Scientist: A glutamate sits among hydrophobic residues on a strand of our target, a DUF5753 domain-containing protein from Bacteroidota. What does an antibody need to bind there?

The target sequence is: MAASDAVLEIPVTYRGEELVFPAQVLMTGYTHKIQVDIDGQFIMFEPDEERNYRAVLDQAQLEKGARIDIELLQAIARVLESVVK

The starting antibody Fv is: VH: EVQLVQSGAEVKKPGASVKVSCKASGYTFTNYGLHWVRQAPGQGLEWIGGIMPLFDFTKYRQKFQGRVTMTADTSTSTVYMELSSLRSEDTAVYYCARSGPNEDTGSILHDLGVWGQGTLVTVSS VL: DVQVTQSPSSLSASVGDRVTITCRSSQSISPLRGEPKVSWYLHKPGKAPQLLIYETSNRASGVPDRFSGSGSGTDFTLTISSLQPEDFATYYCMQHHNATNTFGQGTKVEIK

Computed backbone of the complex, before any changes:
Amino acid sequence: MAASDAVLEIPVTYRGEELVFPAQVLMTGYTHKIQVDIDGQFIMFEPDEERNYRAVLDQAQLEKGARIDIELLQAIARVLESVVK
Amino acid sequence: EVQLVQSGAEVKKPGASVKVSCKASGYTFTNYGLHWVRQAPGQGLEWIGGIMPLFDFTKYRQKFQGRVTMTADTSTSTVYMELSSLRSEDTAVYYCARSGPNEDTGSILHDLGVWGQGTLVTVSS
Amino acid sequence: DVQVTQSPSSLSASVGDRVTITCRSSQSISPLRGEPKVSWYLHKPGKAPQLLIYETSNRASGVPDRFSGSGSGTDFTLTISSLQPEDFATYYCMQHHNATNTFGQGTKVEIK
Repeated sequence: MAASDAVLEIPVTYRGEELVFPAQVLMTGYTHKIQVDIDGQFIMFEPDEERNYRAVLDQAQLEKGARIDIELLQAIARVLESVVK
Repeated sequence: EVQLVQSGAEVKKPGASVKVSCKASGYTFTNYGLHWVRQAPGQGLEWIGGIMPLFDFTKYRQKFQGRVTMTADTSTSTVYMELSSLRSEDTAVYYCARSGPNEDTGSILHDLGVWGQGTLVTVSS
Repeated sequence: DVQVTQSPSSLSASVGDRVTITCRSSQSISPLRGEPKVSWYLHKPGKAPQLLIYETSNRASGVPDRFSGSGSGTDFTLTISSLQPEDFATYYCMQHHNATNTFGQGTKVEIK
């Protein structure tokens, strides 16, 4: 079965601003990944065994010095965790 | 076939409140934001606020803060907008609109791609 | 607070004319949010608004080829290459920022 791209808007409060990021759920066998569009940078969030999310950056993103504040990534992860639990 | 169906026209006196409903069908209700936009006679479109039901998240334009409340009932796929302390300048057609495109585009952005039919609210003494 | 300013407020045109409407956002380029983007809407009395263009330049499904959008930075343009009778309406741009949506004041396109 081809996974339908389930899309959603993720509201995040970060440093006193209310931001909204588009996201796409990608089904991968026994689990899923959530790709979040952060101002044109597509960041993958993956669940662990306890359904906590973490951002996963590829080598190209790291080499470009992708300067996404860890606090923002953690805020996004907490919002994602609030809907899967 | 995504549809947004709004409640019927209302006539209110100044100082009263109005509660307009918007029933959604044809999509996963909790995944999309629902927004309210109004147009007073002779005026342009004015965004009032929006709600994201999955997160129970609401945001209102500052001028409506304190007078507007938006709620969602996921069991009926319905969003409500309540506007209190009505004045004659609140006379308008009120639209609900869903974020995102009417069709699959692979991206959800903050465009308003699906609209309800509108609800006329008249405030007069 | 984002301000969105359209120009002109109204115009008169004939069927077949090329019509250009502009929109300017007060939002600056942001590392977190990138360049501003706008969407364009058509609105006729008695009908719900209709999305024409999303993300500055993409036509919504079912929108004729004569509609196009462009822009960069904070300046955006909607173009109707050959105006048709059904295109006489009021056009709005809209900008999203900080979970808030802001419409321009509108541009009424009237028959000459």

Colleague: The structures and the effect of every substitution are inferred from computation, not measured. HC and LC mark the binder's heavy and light chains, each numbered sequentially, and residues without a chain label are the target's.

Scientist: If HC M52I goes in, is the complex more or less stable?

Colleague: Far more stable, by prediction, and this variant becomes the incumbent. The start has no reliable placement, whereas now the CDR-H2 isoleucine rests against E9 and P11. A shorter, branched side chain may fit there better than flexible methionine.

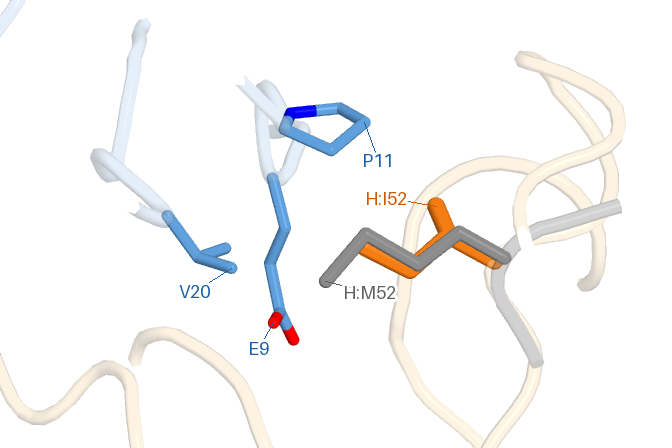
HC M52I, with the old side chain gray, the new one orange, and target E9, P11 and V20 blue. Here and below, any dashes link polar atoms that lie close in one sampled model; the discussion ignores those that don't recur across predictions.

Scientist: Is HC N31M + HC L109D likely to harm binding?

Colleague: Yes, it is predicted to, so the incumbent stays. In CDR-H1, methionine keeps the L8 contact and backbone pairing with E9 but loses asparagine's hydrogen bond to the V7 backbone. In CDR-H3, aspartate gives up leucine's contact with P22 and brings a negative charge near E9. Either could be responsible.

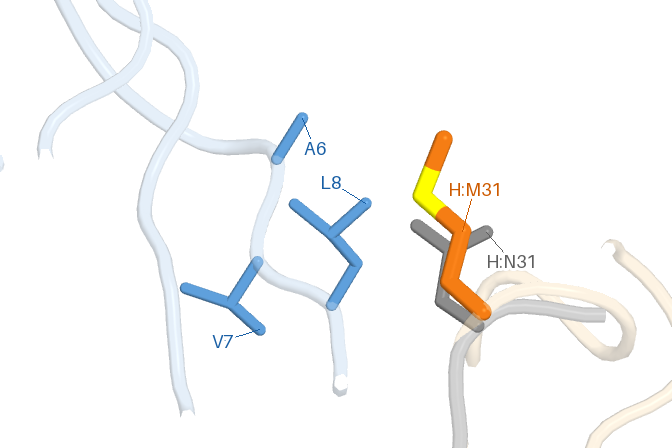
HC N31M beside target A6, V7 and L8.

Scientist: Is binding enhanced by HC G100T + LC A99Y?

Colleague: No, predicted binding is diminished. The glycine's backbone hydrogen bond to E9 disappears, and in CDR-L3 tyrosine leans on V20 instead of pairing with the E18 backbone. Other contacts come and go, apparently without making up for those bonds.

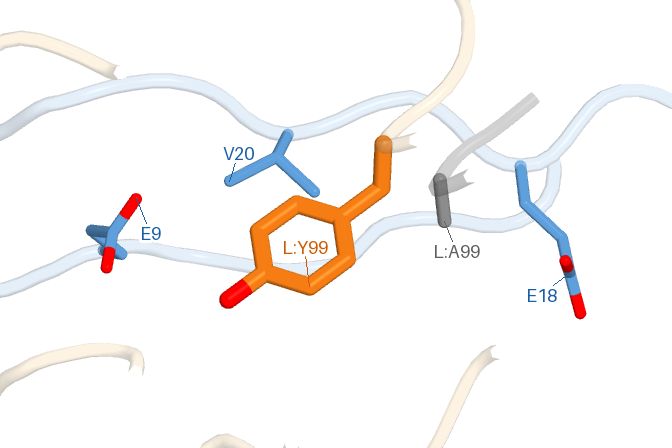
LC A99Y with target E9, E18 and V20.

Scientist: Would you expect HC S99I to help engage the target?

Colleague: No, I expect it to hinder engagement greatly. This CDR-H3 serine hydrogen-bonds to E9, while isoleucine can only press against it, probably depriving the carboxylate of a partner. The binder shifts, forming a salt bridge from LC R33 to D39 but putting LC E55 near the similarly charged D37.

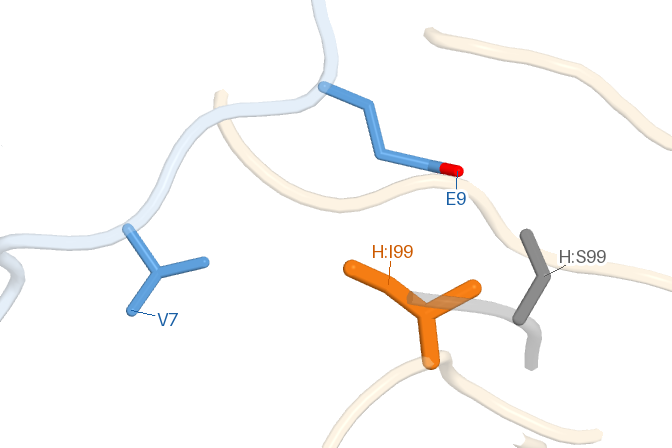
HC S99I with target V7 and E9.

Scientist: Quick sanity check on HC S99N: gain, loss, or wash?

Colleague: A predicted loss. Asparagine still hydrogen-bonds to E9 and also lies against it, so the contacts alone don't explain this. Perhaps the space suits only something as small as serine.

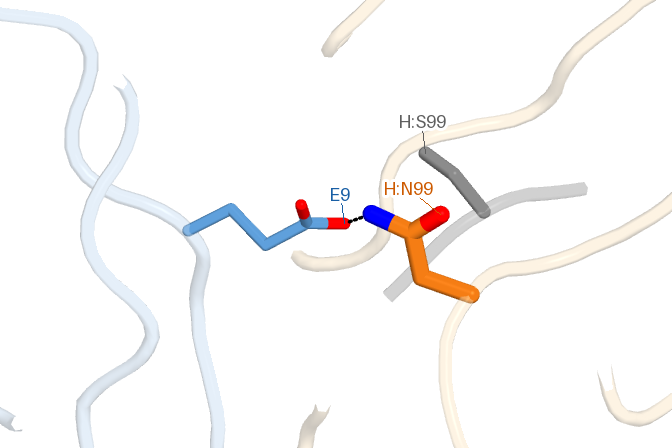
HC S99N beside target E9.

Scientist: Tell me if HC F55V + HC S99K compromises binding.

Colleague: Yes, modelled binding is compromised. The CDR-H2 phenylalanine spans I10 and P11 on the strand and the helical V79 and V83; valine reaches only P11 and V83. Lysine, despite its complementary charge, merely grazes E9, and the hydrogen bond goes. The binder also moves, and the two effects can't be separated.

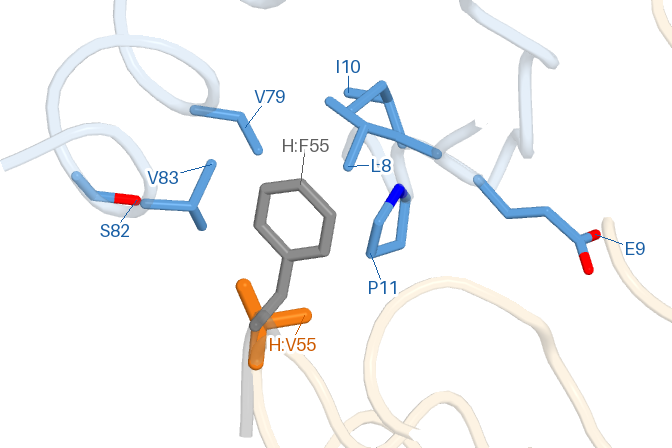
HC F55V with target I10, P11, V79 and V83.

Scientist: With HC F57T, would the complex be more or less stable?

Colleague: Much less stable, in the prediction. Both side chains touch P11 from CDR-H2, so no lost partner accounts for it. The broad ring plausibly covers proline better than small, polar threonine does.

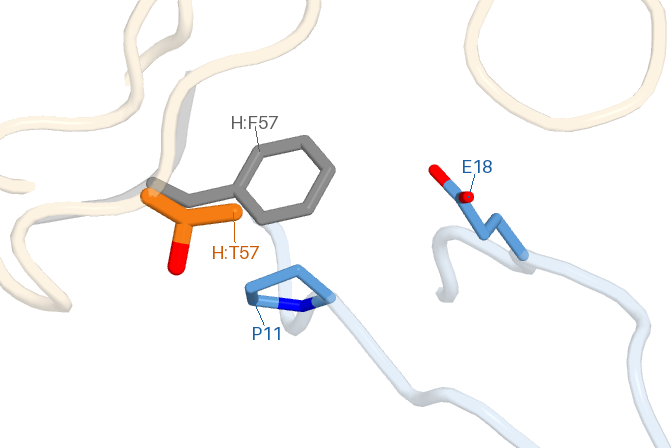
HC F57T near target P11 and E18.

Scientist: Is HC L109Y + LC A99K likely to be harmful?

Colleague: Yes, the predicted harm is large. Tyrosine loses leucine's hold on P22 and only brushes E9, as the pose and CDR-H3 contacts rearrange. Lysine preserves alanine's E18 interactions and adds V20. That casts suspicion on the tyrosine, though this round doesn't isolate it.

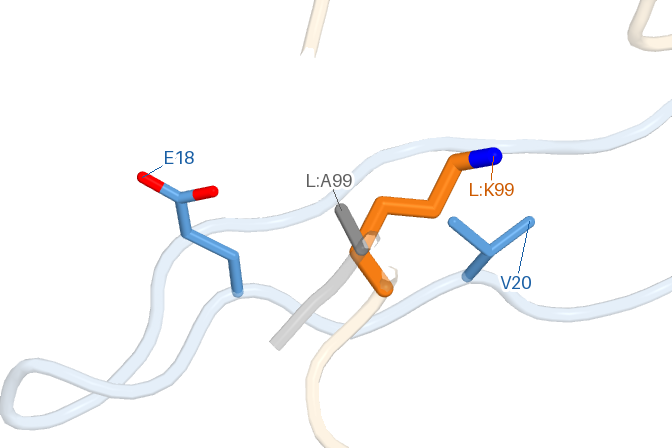
LC A99K with target E18 and V20.

Scientist: Does HC G106N enhance binding?

Colleague: No, computed binding is essentially unaltered, and the incumbent stays. This CDR-H3 glycine has no consistent partner, and asparagine scarcely reaches Q24. The binder shifts and HC P101 leaves V7, with little net effect.

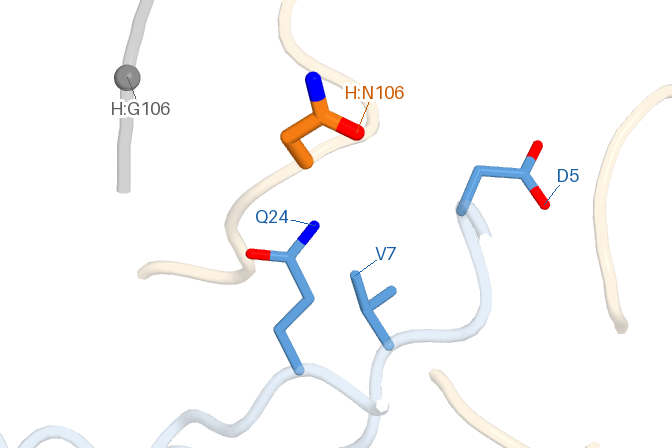
HC G106N near target D5, V7 and Q24, with the old binder laid onto the new pose.

Scientist: Should HC G33E + HC G100A help engagement?

Colleague: No, it is expected to hinder it severely. Both glycines hydrogen-bond to E9 through their backbones, and the variant can't be placed with confidence. Added side chains may crowd E9, and a glutamate could also repel it.

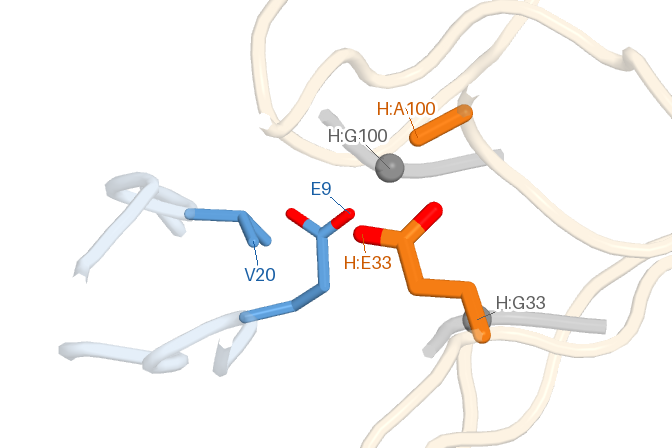
HC G33E + HC G100A with target E9 and V20.

Scientist: HC N31Y + HC F55L: gain, loss, or wash?

Colleague: A large predicted loss, with no trustworthy pose to inspect. The pair removes both the amide that bonds to the V7 backbone and the ring that bridges strand and helix, and either might matter.

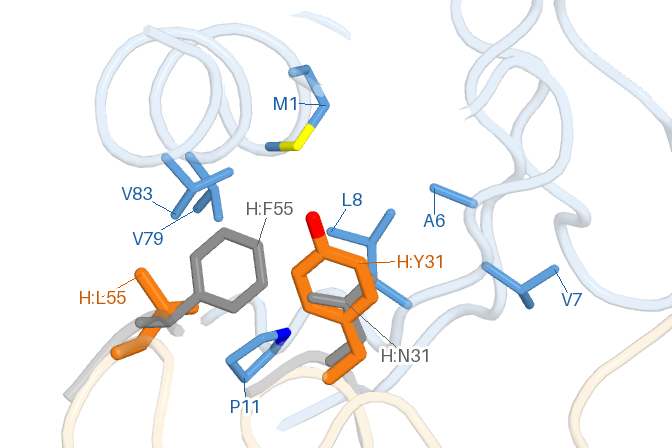
HC N31Y + HC F55L with target V7, L8, P11, V79 and V83.

Scientist: Tell me whether LC N98S compromises binding.

Colleague: No, predicted binding is intact, though about level with the incumbent, which stays. In CDR-L3, a hydrogen bond to the E18 backbone gives way to one with E17, while HC F57 picks up E18 and V20. It looks like an even trade.

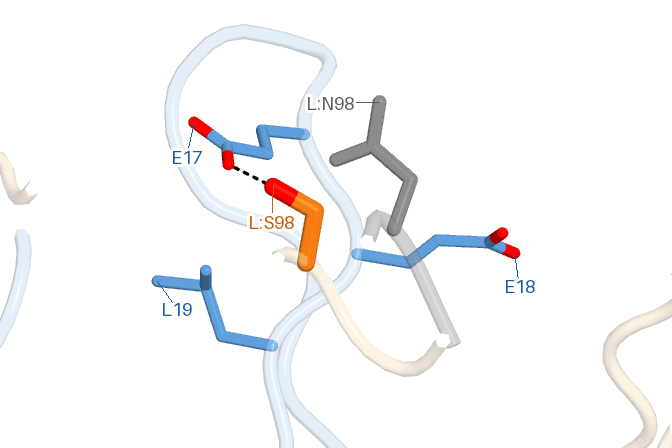
LC N98S beside target E17, E18 and L19.

Scientist: Would HC G33N make the complex more or less stable?

Colleague: Far less stable, as modelled, with no dependable pose. This round changes only the CDR-H1 glycine whose backbone bonds to E9. Asparagine is uncharged, so bulk or backbone geometry seems enough to cause trouble here.

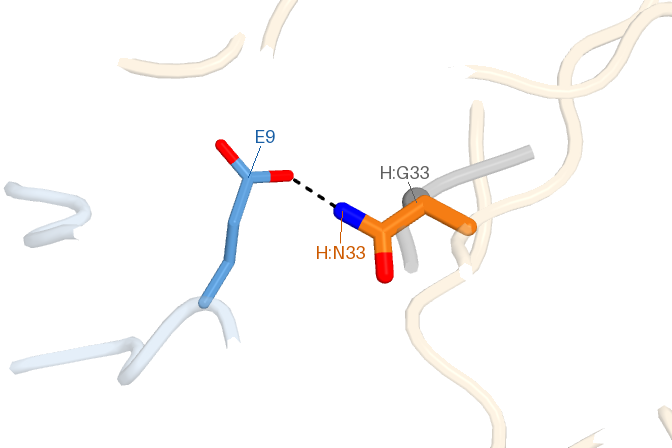
HC G33N beside target E9.

Scientist: Is HC F55M + LC A99K likely to hurt?

Colleague: Yes, predicted binding falls sharply, and the placement is too uncertain to show new contacts. Methionine may be a poor substitute for the flat ring against I10, P11, V79 and V83. Lysine keeps its E18 pairing in the earlier round, but that variant also fares badly, so it isn't cleared.

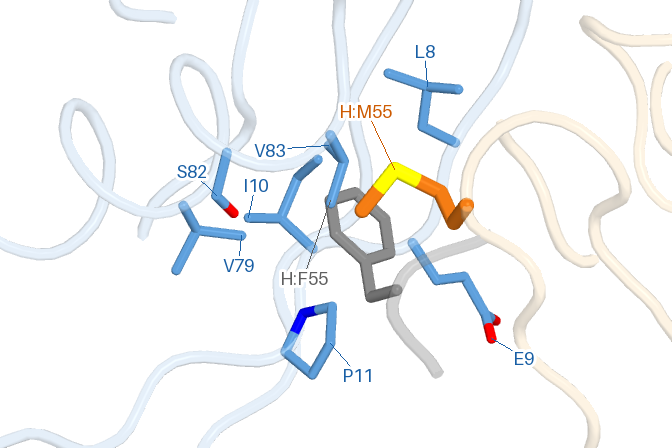
HC F55M with target I10, P11, V79 and V83.

Scientist: Is binding enhanced by HC G106N + HC S107R?

Colleague: Yes, predicted binding is enhanced, and both join the incumbent. Where serine only skims P22 and D37, arginine lies against P22, D37 and F42 and forms a salt bridge with D37. Asparagine just brushes V7 and Q24. Elsewhere, HC I108 gains V7 and L8, HC F57 gains E18, and HC P101 leaves V7. Since HC G106N alone is neutral, arginine's reach and charge probably drive the gain, possibly with the asparagine's help.

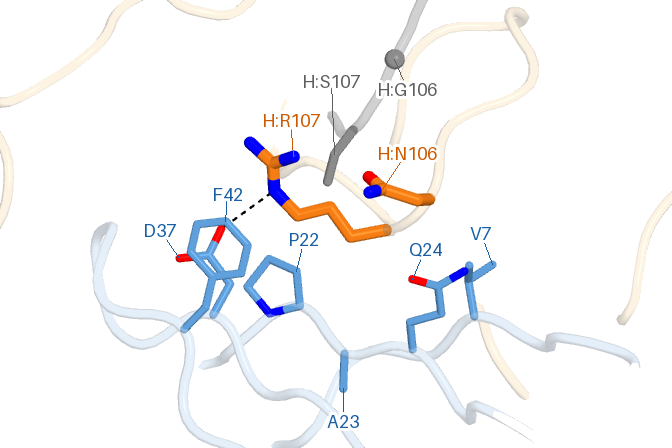
HC G106N + HC S107R near target P22, Q24, D37 and F42, with the old binder laid onto the new pose.

Scientist: Would you expect HC P101Y + HC D111A to help?

Colleague: Yes, it is predicted to help, and both are carried forward. Tyrosine settles against V7, which the incumbent's proline no longer holds. HC N106 gains a backbone hydrogen bond to Q24 and LC A99 meets L19, while HC H110 leaves V20. HC position 111 has no consistent target contact either way, but alanine might affect the loop's shape, so neither substitution gets sole credit.

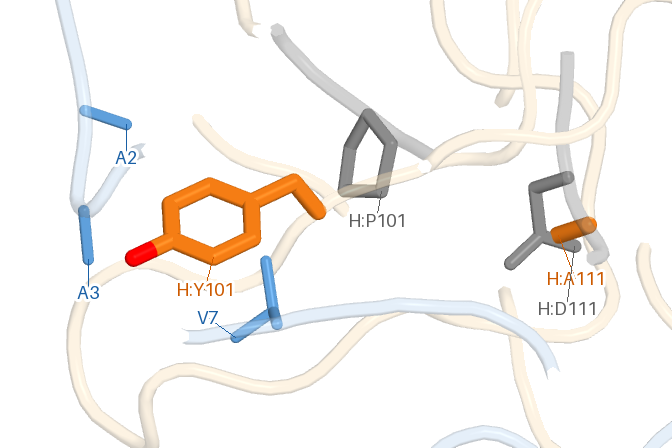
HC P101Y + HC D111A with target A2, A3 and V7.

Scientist: Which design is best overall?

Colleague: The one carrying HC M52I + HC P101Y + HC G106N + HC S107R + HC D111A, which has a confident modelled interface and is predicted to bind far better than the start.

Its sequence is: VH: EVQLVQSGAEVKKPGASVKVSCKASGYTFTNYGLHWVRQAPGQGLEWIGGIIPLFDFTKYRQKFQGRVTMTADTSTSTVYMELSSLRSEDTAVYYCARSGYNEDTNRILHALGVWGQGTLVTVSS VL: DVQVTQSPSSLSASVGDRVTITCRSSQSISPLRGEPKVSWYLHKPGKAPQLLIYETSNRASGVPDRFSGSGSGTDFTLTISSLQPEDFATYYCMQHHNATNTFGQGTKVEIK

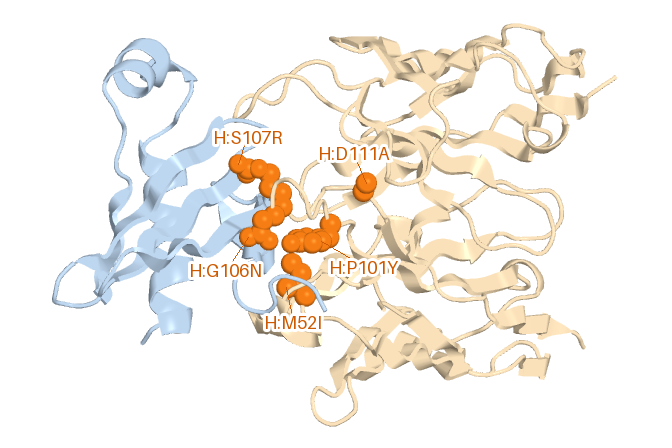
The whole final complex, target pale blue and binder pale orange, with side chains that differ from the start as orange spheres.

Scientist: So what does this target want from a binder?

Colleague: The predictions favor small hydrogen-bonding partners around E9: glycine at HC 33, serine at HC 99, and probably glycine at HC 100. They favor hydrophobic cover around P11, from isoleucine at HC 52 and phenylalanines at HC 55 and HC 57, with HC F55 extending to V79 and V83. HC N31 and LC A99 pair with the target's backbone at E9 and E18, while LC 98 accepts asparagine or serine.

In CDR-H3, they favor HC Y101 on V7, HC N106 at Q24 and HC R107 against F42, although the arginine's salt bridge to D37 is absent from the final model. Those preferences come from paired substitutions, as do the ones at HC 31, HC 55, HC 100, HC 109 and LC 99, so they are less certain. The predictions argue against replacing HC L109 with aspartate or tyrosine, giving up either CDR-H2 ring, and above all adding bulk around E9.